# Side-chain changes in a minibinder against a DinB family protein

The target is a DinB family protein from Bacteroidota.

Target sequence: MKPLTTEYPAYYTPYVSLVENNSLEPTLELQVRALDELFSQVNEEKANSSYAEGKWSMKEVLGHILDGERIFSYRALCIARGESQALPGFDENEYVTNASFNHQSIDDLLLQLMYTRKSTLLLLRSLSEADLSKAGTANGKSVTVNAIFWIIAGHAQHHLNVLNTRYLTNSGSIAQV

Starting sequence of the 75-residue minibinder: MNITITREITEEEAKELIEFAKRKGMELFLFKDANGNTFEYYVLDKPDYRLQISIVREGDKITARISRREKEGRR

Co-folded model of the target and the binder:
């Protein structure tokens, strides 16, 4: 069920808003195809490039989706298990800088997506309504387990939209080899 | 040699790809959207190469991508 605005920090409202009501699991499933199809349109050189100076490459955006999902899934797991300690935030720019995602192939990153998203879906399906209602502290803010899964979907959707509107539209149909 | 081929295929060609994937022992990842459209992703990960096949079914349209990539560096 779509989280109430009291279940997550206001910062995530734009992300949660990208996921249609009663569509969490179908959205999580569709996003794998969407990313696979998006990256089927580009070669390695394009995927290693950005649309502007100082912006992530396409591979770095995909890697950030993977990093975020892994961290958010960890938070969901911990809170569902009754963790009372505040869970840390992370510096996404530092992570991307240190990850060297451009040294991985498109196929390597897509393979990580397949495994990571299946793991997320299985974790979600293993949780009871009571588990989903639990709240904990992450990055200094209160969040429910339920809201975290909507944030996973919304965060990935946000970056899908960025890839489609900033990276592909500006260089459109030239990515054909 | 690294090869990637993407094209629209027939149902018979999809069946042949699926039988090939089964004979090779490829791992399957299956995803579905709310409308029942499917995305099947088959992976064979060997020490010296990786083979990946995706099959997207959307109504009567079937699109396949086949990718073979040699593994380098540590080899």
């Amino acid at each position: 069920m779509k989280p109430l605005t009291t279940e997550y920090p206001a910062y995530y409202t734009p992300y949660v808003s990208l996921v249609e009501n009663n569509s969490l699991e179908p959205t999580l499933e569709l996003q794998v195809r969407a990313l696979d199809e998006l990256f089927s349109q580009v070669n390695e050189e394009k995927a290693n490039s950005s649309y502007a100076e100082g912006k992530w490459s396409m591979k770095e955006v995909l890697g950030h989706i993977l990093d975020g999902e892994r961290i958010f899934s960890y938070r969901a797991l911990c809170i569902a298990r009754g963790e009372s300690q505040a869970l840390p935030g992370f510096d996404e720019n530092e992570y991307v800088t240190n990850a060297s995602f451009n040294h991985q192939s498109i196929d390597d990153l897509l393979l990580q997506l397949m495994y990571t998203r299946k793991s997320t879906l299985l974790l979600l399906r293993s949780l009871s309504e009571a588990d989903l209602s639990k709240a904990g502290t992450a990055n200094g803010k209160s969040v429910t387990v339920n809201a975290i899964f909507w944030i996973i979907a919304g965060h990935a959707q946000h970056h899908l939209n960025v890839l489609n509107t900033r990276y592909l539209t500006n260089s459109g149909s030239i990515a054909q080899v | 040699m690294n090869i990637t081929i993407t094209r629209e295929i027939t149902e018979e060609e999809a069946k042949e790809l699926i039988e090939f994937a089964k004979r090779k022992g490829m791992e399957l990842f299956l995803f579905k959207d709310a409308n029942g459209n499917t995305f099947e992703y088959y992976v064979l990960d060997k020490p010296d190469y990786r083979l990946q096949i995706s099959i997207v079914r959307e109504g009567d349209k079937i699109t396949a991508r086949i990718s073979r990539r040699e593994k380098e560096g540590r080899r």

All structures and effects on binding described here are predicted by computation, and none has been measured.

## The helix-facing sheet and its charged flank

Step 1 makes the change F29->Y on strand 2 of the binder, and the variant ranks far lower than the starting design, which serves as the baseline. F29 lies against M114, Y115 and K118 on a target helix, whereas the tyrosine variant cannot be placed on the target with confidence. Since only a hydroxyl group is added, the site probably has little tolerance for extra polarity or bulk.

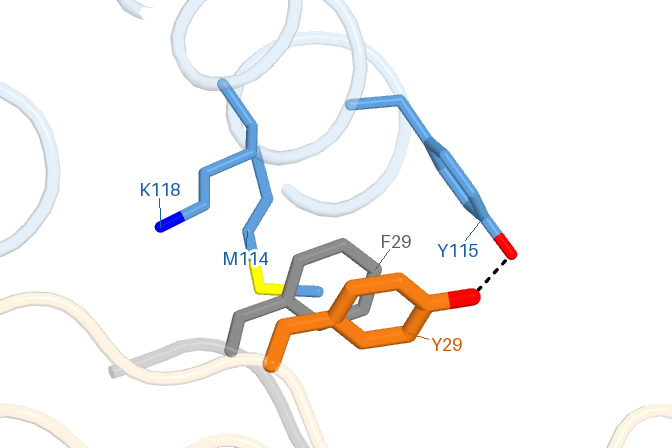
F29->Y beside target M114, Y115 and K118, with the old side chain in gray, the new one in orange and target residues in blue. Here and below, any dashes link polar atoms that lie close in one sampled model; the description keeps to bonds found in a majority of the models.

Step 2 introduces R69->M on strand 5, and predicted binding is greatly reduced. The arginine forms a salt bridge with target D107 and rests against the target loop residue S105; with methionine, no reliable complex emerges. Methionine is also long and flexible, which suggests that the charged, hydrogen-bonding tip of arginine is what matters here.

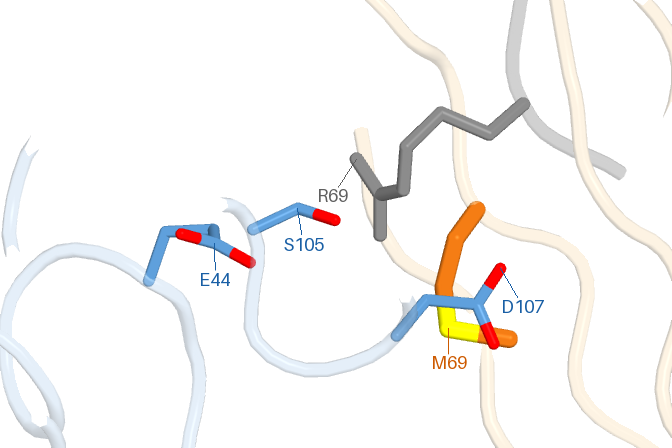
R69->M, shown with target E44, S105 and D107.

In step 3, F29->Q scores far below the baseline. The ring that covers target M114, Y115 and K118 gives way to a polar amide, and the binder's position becomes uncertain. Glutamine is smaller than phenylalanine, so polarity is a likelier common explanation than crowding for this result and that of tyrosine.

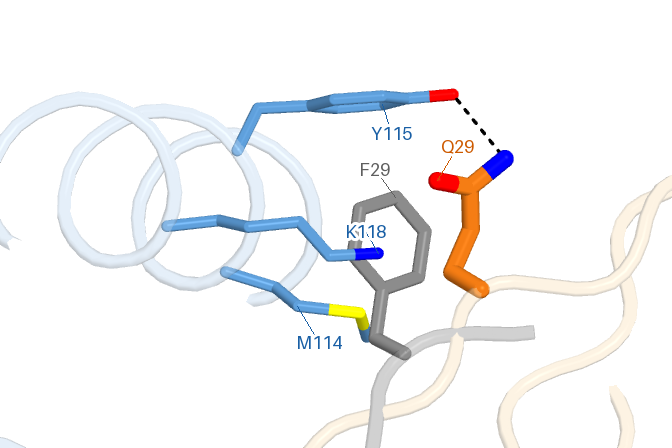
F29->Q next to target M114, Y115 and K118.

Step 4, R50->E on strand 4, is predicted to be strongly deleterious. R50 pairs with target D108 and touches target L111, while the glutamate variant has no well-defined binding mode. A negative charge beside the target's acidic D107 and D108 plausibly causes repulsion, although this does not show that the original salt bridge is required.

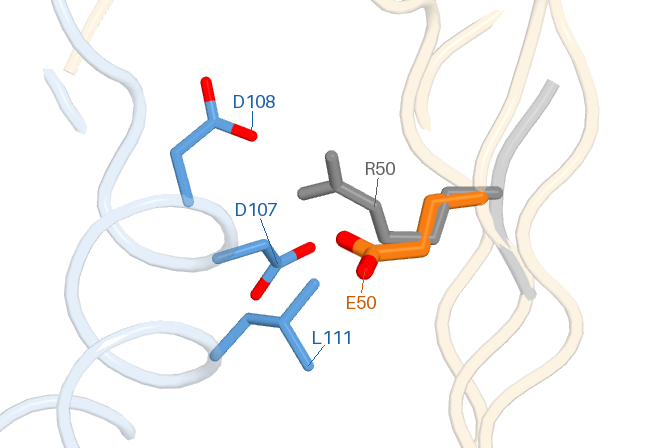
R50->E laid onto the baseline pose, with target D107, D108 and L111.

Step 5 makes the change F31->W on strand 2, and predicted binding is greatly improved. F31 sits among target E29, V32, K118 and L121. Tryptophan keeps these neighbors and also reaches target M114 and R117, so its larger ring appears to fill the space between the two helical segments more completely. Charged neighbors need not exclude an aromatic group, because glutamate, lysine and arginine all offer nonpolar stems to lie against.

Elsewhere, binder R50 gains a hydrogen bond to the backbone of target D107, while binder Q52 and S67 lose contact with that residue and R69 leaves target S105. The W31 design becomes the baseline.

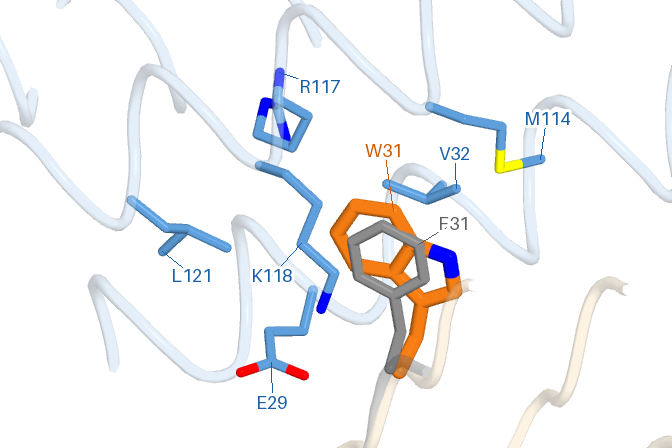
F31->W among target E29, V32, M114, R117, K118 and L121.

## Around target D36, and the binder's first strand

Step 6 combines D33->V on strand 2 with R65->H on strand 5, giving a much poorer predicted binder. In the baseline, binder D33 touches target L30, and R65 forms a salt bridge with target D36 while leaning on S40. The variant yields no dependable pose. Histidine is shorter than arginine and mostly uncharged, so loss of the ion pair is a reasonable explanation, but the effects of the two changes cannot be separated.

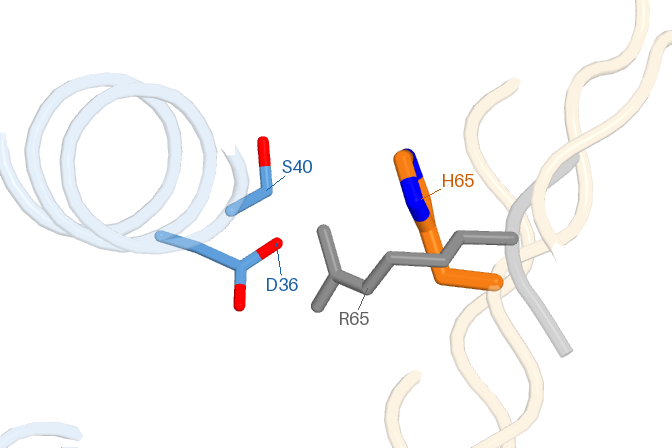
R65->H with target D36 and S40.

With Y41->K on strand 3, step 7 ranks far lower than the baseline. Y41 lies against target D36 and M114; lysine still touches M114 and forms a salt bridge with D36. The new ion pair does not compensate, perhaps because a narrow, charged side chain covers the methionine less well than a ring and is costly to withdraw from water.

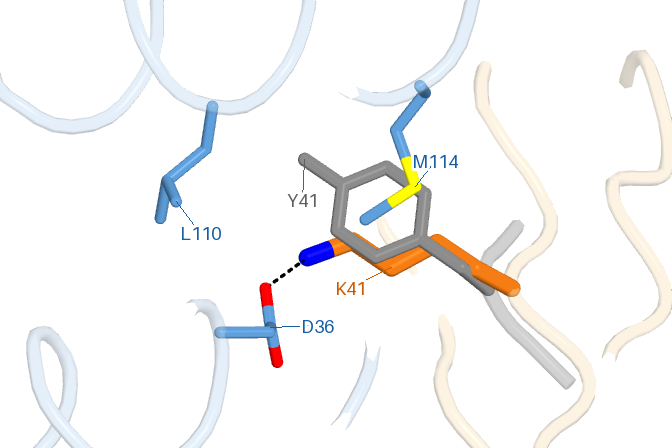
Y41->K beside target D36, L110 and M114.

Step 8 introduces E8->R on strand 1, and predicted binding is sharply reduced. E8 has no persistent contact with the target, yet the arginine variant cannot be positioned reliably. The interface contacts do not explain this result.

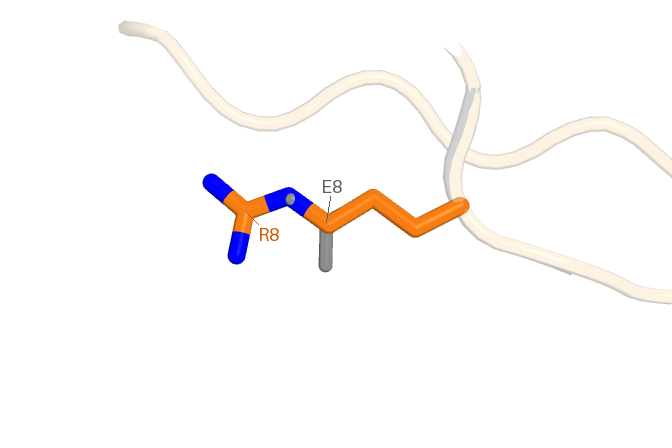
E8->R laid onto the baseline pose, with no target residue near enough to be drawn.

## The acidic patch and the surface around target M114 and Y115

In step 9, R50->Y scores far below the baseline. Here R50 lies along target D107 and D108, donating a hydrogen bond to the backbone of the former and pairing with the charge of the latter. Tyrosine retains only packing against D107, and the binder shifts. Its D45 approaches the like-charged target D108, its F29 loses target K118, and its F39 loses target V32 and D36. The cost may therefore come partly from disturbed aromatic packing elsewhere on the sheet.

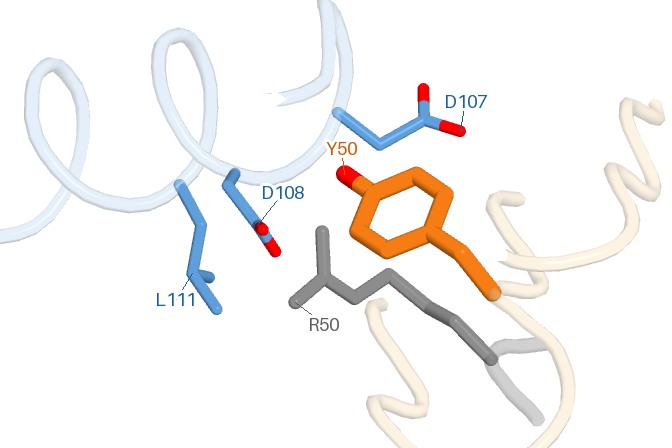
R50->Y with target D107, D108 and L111.

Step 10, R69->Y, is predicted to be highly deleterious. The baseline arginine rests against target D107, and the tyrosine variant has no trustworthy placement. Together with the methionine result, this suggests that a neutral side chain, whether flexible or aromatic, is a poor substitute for arginine at this point beside the acidic patch.

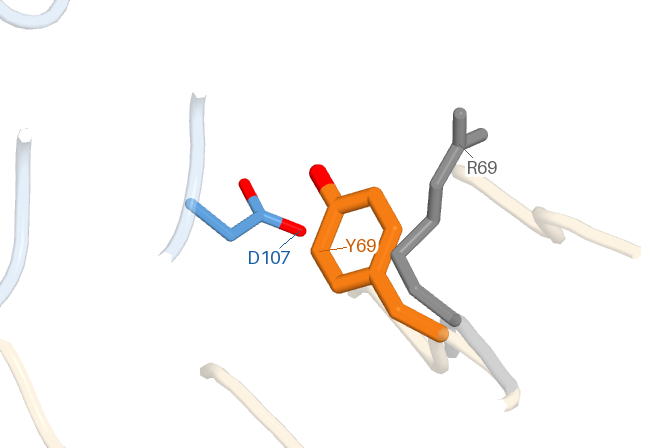
R69->Y next to target D107.

Step 11 pairs K32->R on strand 2 with Y41->K, and the design ranks far lower. Binder residue 32 hydrogen-bonds to target E29 through its backbone, an interaction that arginine preserves. K41 again pairs with target D36 and touches M114, while binder F29 loses contact with target K118. Because Y41->K alone carries a large predicted penalty, it could account for this outcome; K32->R does not rescue it, and its own effect is unresolved.

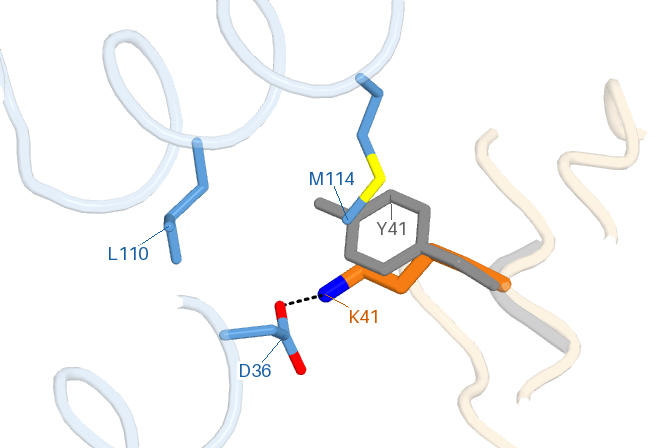
Y41->K in the double variant, with target D36, L110 and M114.

Step 12 makes the change E27->L on strand 2, and predicted binding is reduced, though less severely than in the preceding step. E27 both lies against target Y115 and hydrogen-bonds to it. Leucine keeps the packing but cannot supply the polar interaction. A hydrogen bond from binder S67 to target D107 returns, apparently without offsetting the loss.

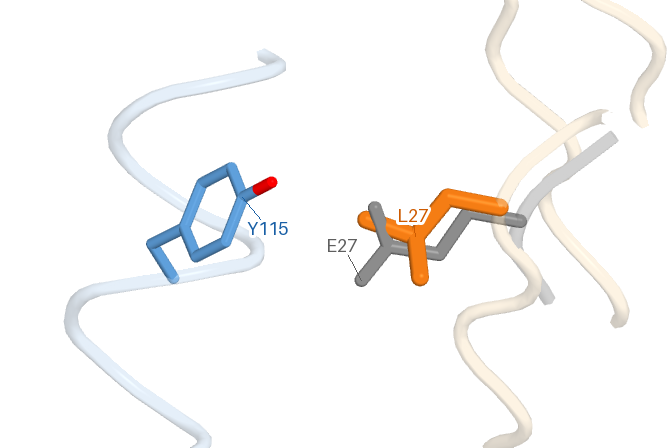
E27->L beside target Y115.

F39->Y on strand 3, in step 13, produces a far poorer predicted binder. F39 is surrounded by target V32, R33, D36 and M114, spanning both helical segments, and with tyrosine no convincing complex forms. As at binder position 29, the added hydroxyl may lack either room or a hydrogen-bonding partner in a suitable orientation.

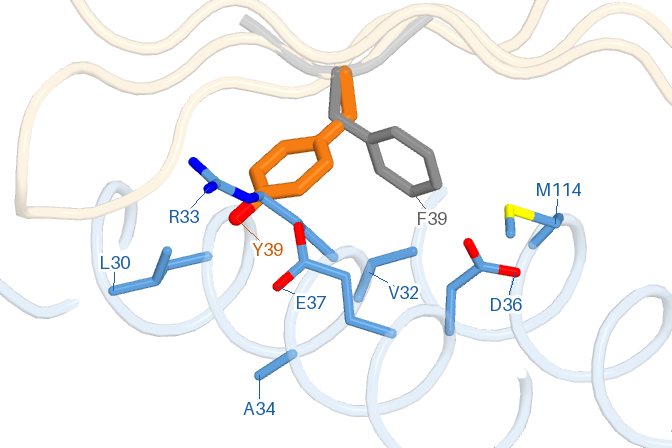
F39->Y laid onto the baseline pose, among target residues including V32, R33, D36 and M114.

Step 14 introduces R50->K, which scores far below the baseline. Arginine engages both the backbone of target D107 and the carboxylate of D108, whereas the lysine variant's pose is too uncertain to assign contacts. Positive charge alone is evidently insufficient in the predictions. The shape of the side chain may matter, though the contacts do not establish how.

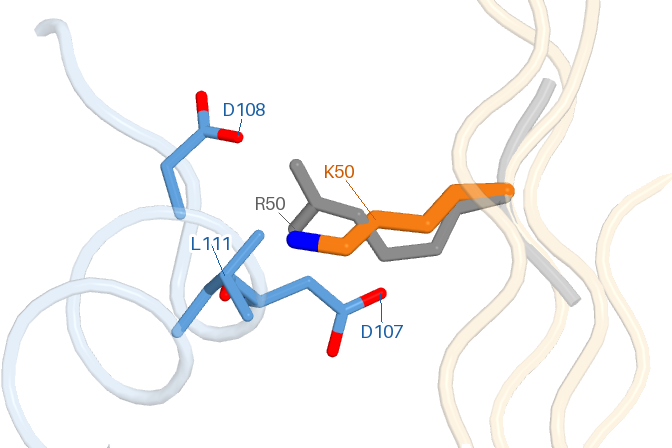
R50->K laid onto the baseline pose, with target D107, D108 and L111.

In step 15, F29->E and L30->M are made together on strand 2, and predicted binding is greatly reduced. In this baseline F29 contacts target L111, M114, Y115 and K118, and the backbone of binder L30 hydrogen-bonds to K118. The variant finds no settled position. Placing a carboxylate on this largely nonpolar surface is a likely cause, in keeping with the other polar replacements of F29, but a contribution from L30->M cannot be excluded.

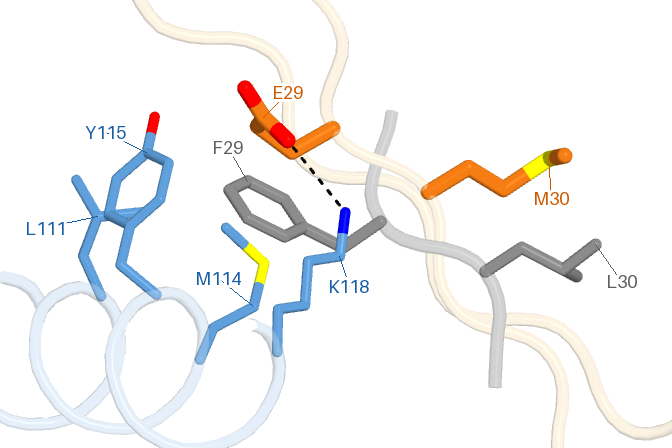
F29->E and L30->M with target L111, M114, Y115 and K118.

## Strand 4 and the central aromatic residues

Step 16 combines R50->M and E58->D, both on strand 4, and the design ranks higher than the baseline. Methionine stays against target D107 but gives up the backbone hydrogen bond and the salt bridge to D108. The shorter D58 preserves the salt bridge that E58 makes with target R33. Binder R69 now touches and hydrogen-bonds to target S105, while binder D45 comes close to the like-charged target D108.

Neither change is tested alone, so neither can take the credit. The result does show that the salt bridge at position 50 is dispensable in this modelled context. A flexible, uncharged side chain may fit where glutamate, lysine and the rigid tyrosine do not, or D58 may make up for a loss. Both changes are carried into the new baseline.

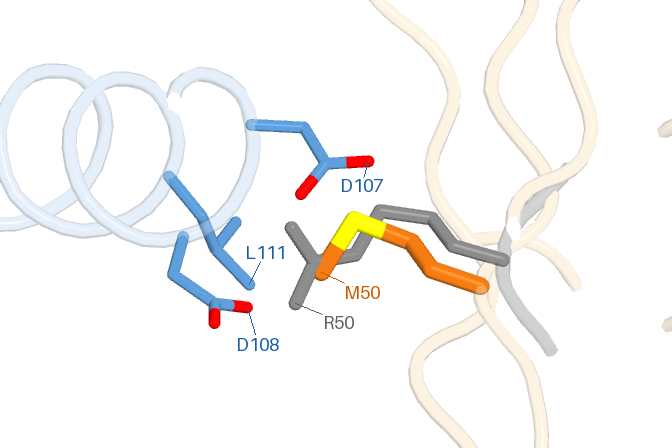
R50->M beside target D107, D108 and L111.

Step 17 joins W31->Y with F39->R, a combination predicted to be strongly deleterious. W31 contacts target E29, V32, M114, R117 and K118, and F39 adjoins it on target V32, R33, D36 and M114. With both replaced, the binder has no reliable placement. A smaller ring at one position and a charge at the other probably break up a continuous nonpolar patch, though the share of each is unknown.

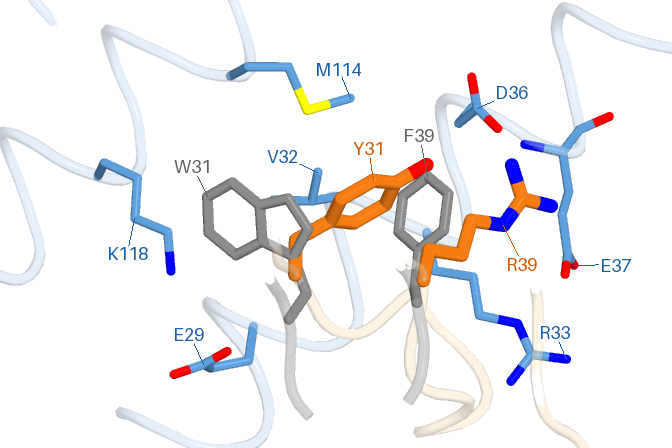
W31->Y and F39->R laid onto the baseline pose, with target residues including E29, V32, R33, D36, M114 and K118.

## The interface as a whole

The best design is that of step 16, which carries F31->W, R50->M and E58->D. It ranks far higher than the starting design, and its interface is predicted with confidence.

Final sequence: MNITITREITEEEAKELIEFAKRKGMELFLWKDANGNTFEYYVLDKPDYMLQISIVRDGDKITARISRREKEGRR

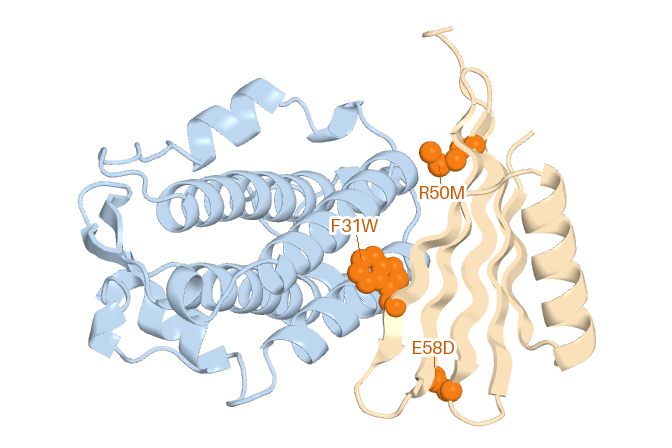
The final complex, with the target in pale blue, the binder in pale orange and the side chains that differ from the start as orange spheres.

The predictions favor a binder sheet that presents aromatic side chains to the helical surface around target V32, M114, Y115 and K118. Tryptophan at binder position 31 gives the only gain traceable to a single change. It is best accompanied by phenylalanines at 29 and 39 and tyrosine at 41, all of which meet target M114.

Around this center, the favored design places polar partners: binder E27 for target Y115, an acidic residue at 58 for target R33, R65 for target D36, and R69 for target S105, D107 and D108. The backbone of strand 2 adds hydrogen bonds from binder positions 30 and 32 to target K118 and E29, respectively. At position 50, the predictions support arginine or, better, methionine in combination with D58.

They disfavor polar replacements at binder position 29, even a single added hydroxyl at 29 or 39, lysine at 41, leucine at 27, methionine or tyrosine at 69, and glutamate, lysine or tyrosine at 50. Arginine at position 8 is also disfavored, for reasons the interface does not reveal. Overall, predicted binding is best served by keeping the aromatic center intact and well filled, even where replacing a ring would offer a new salt bridge.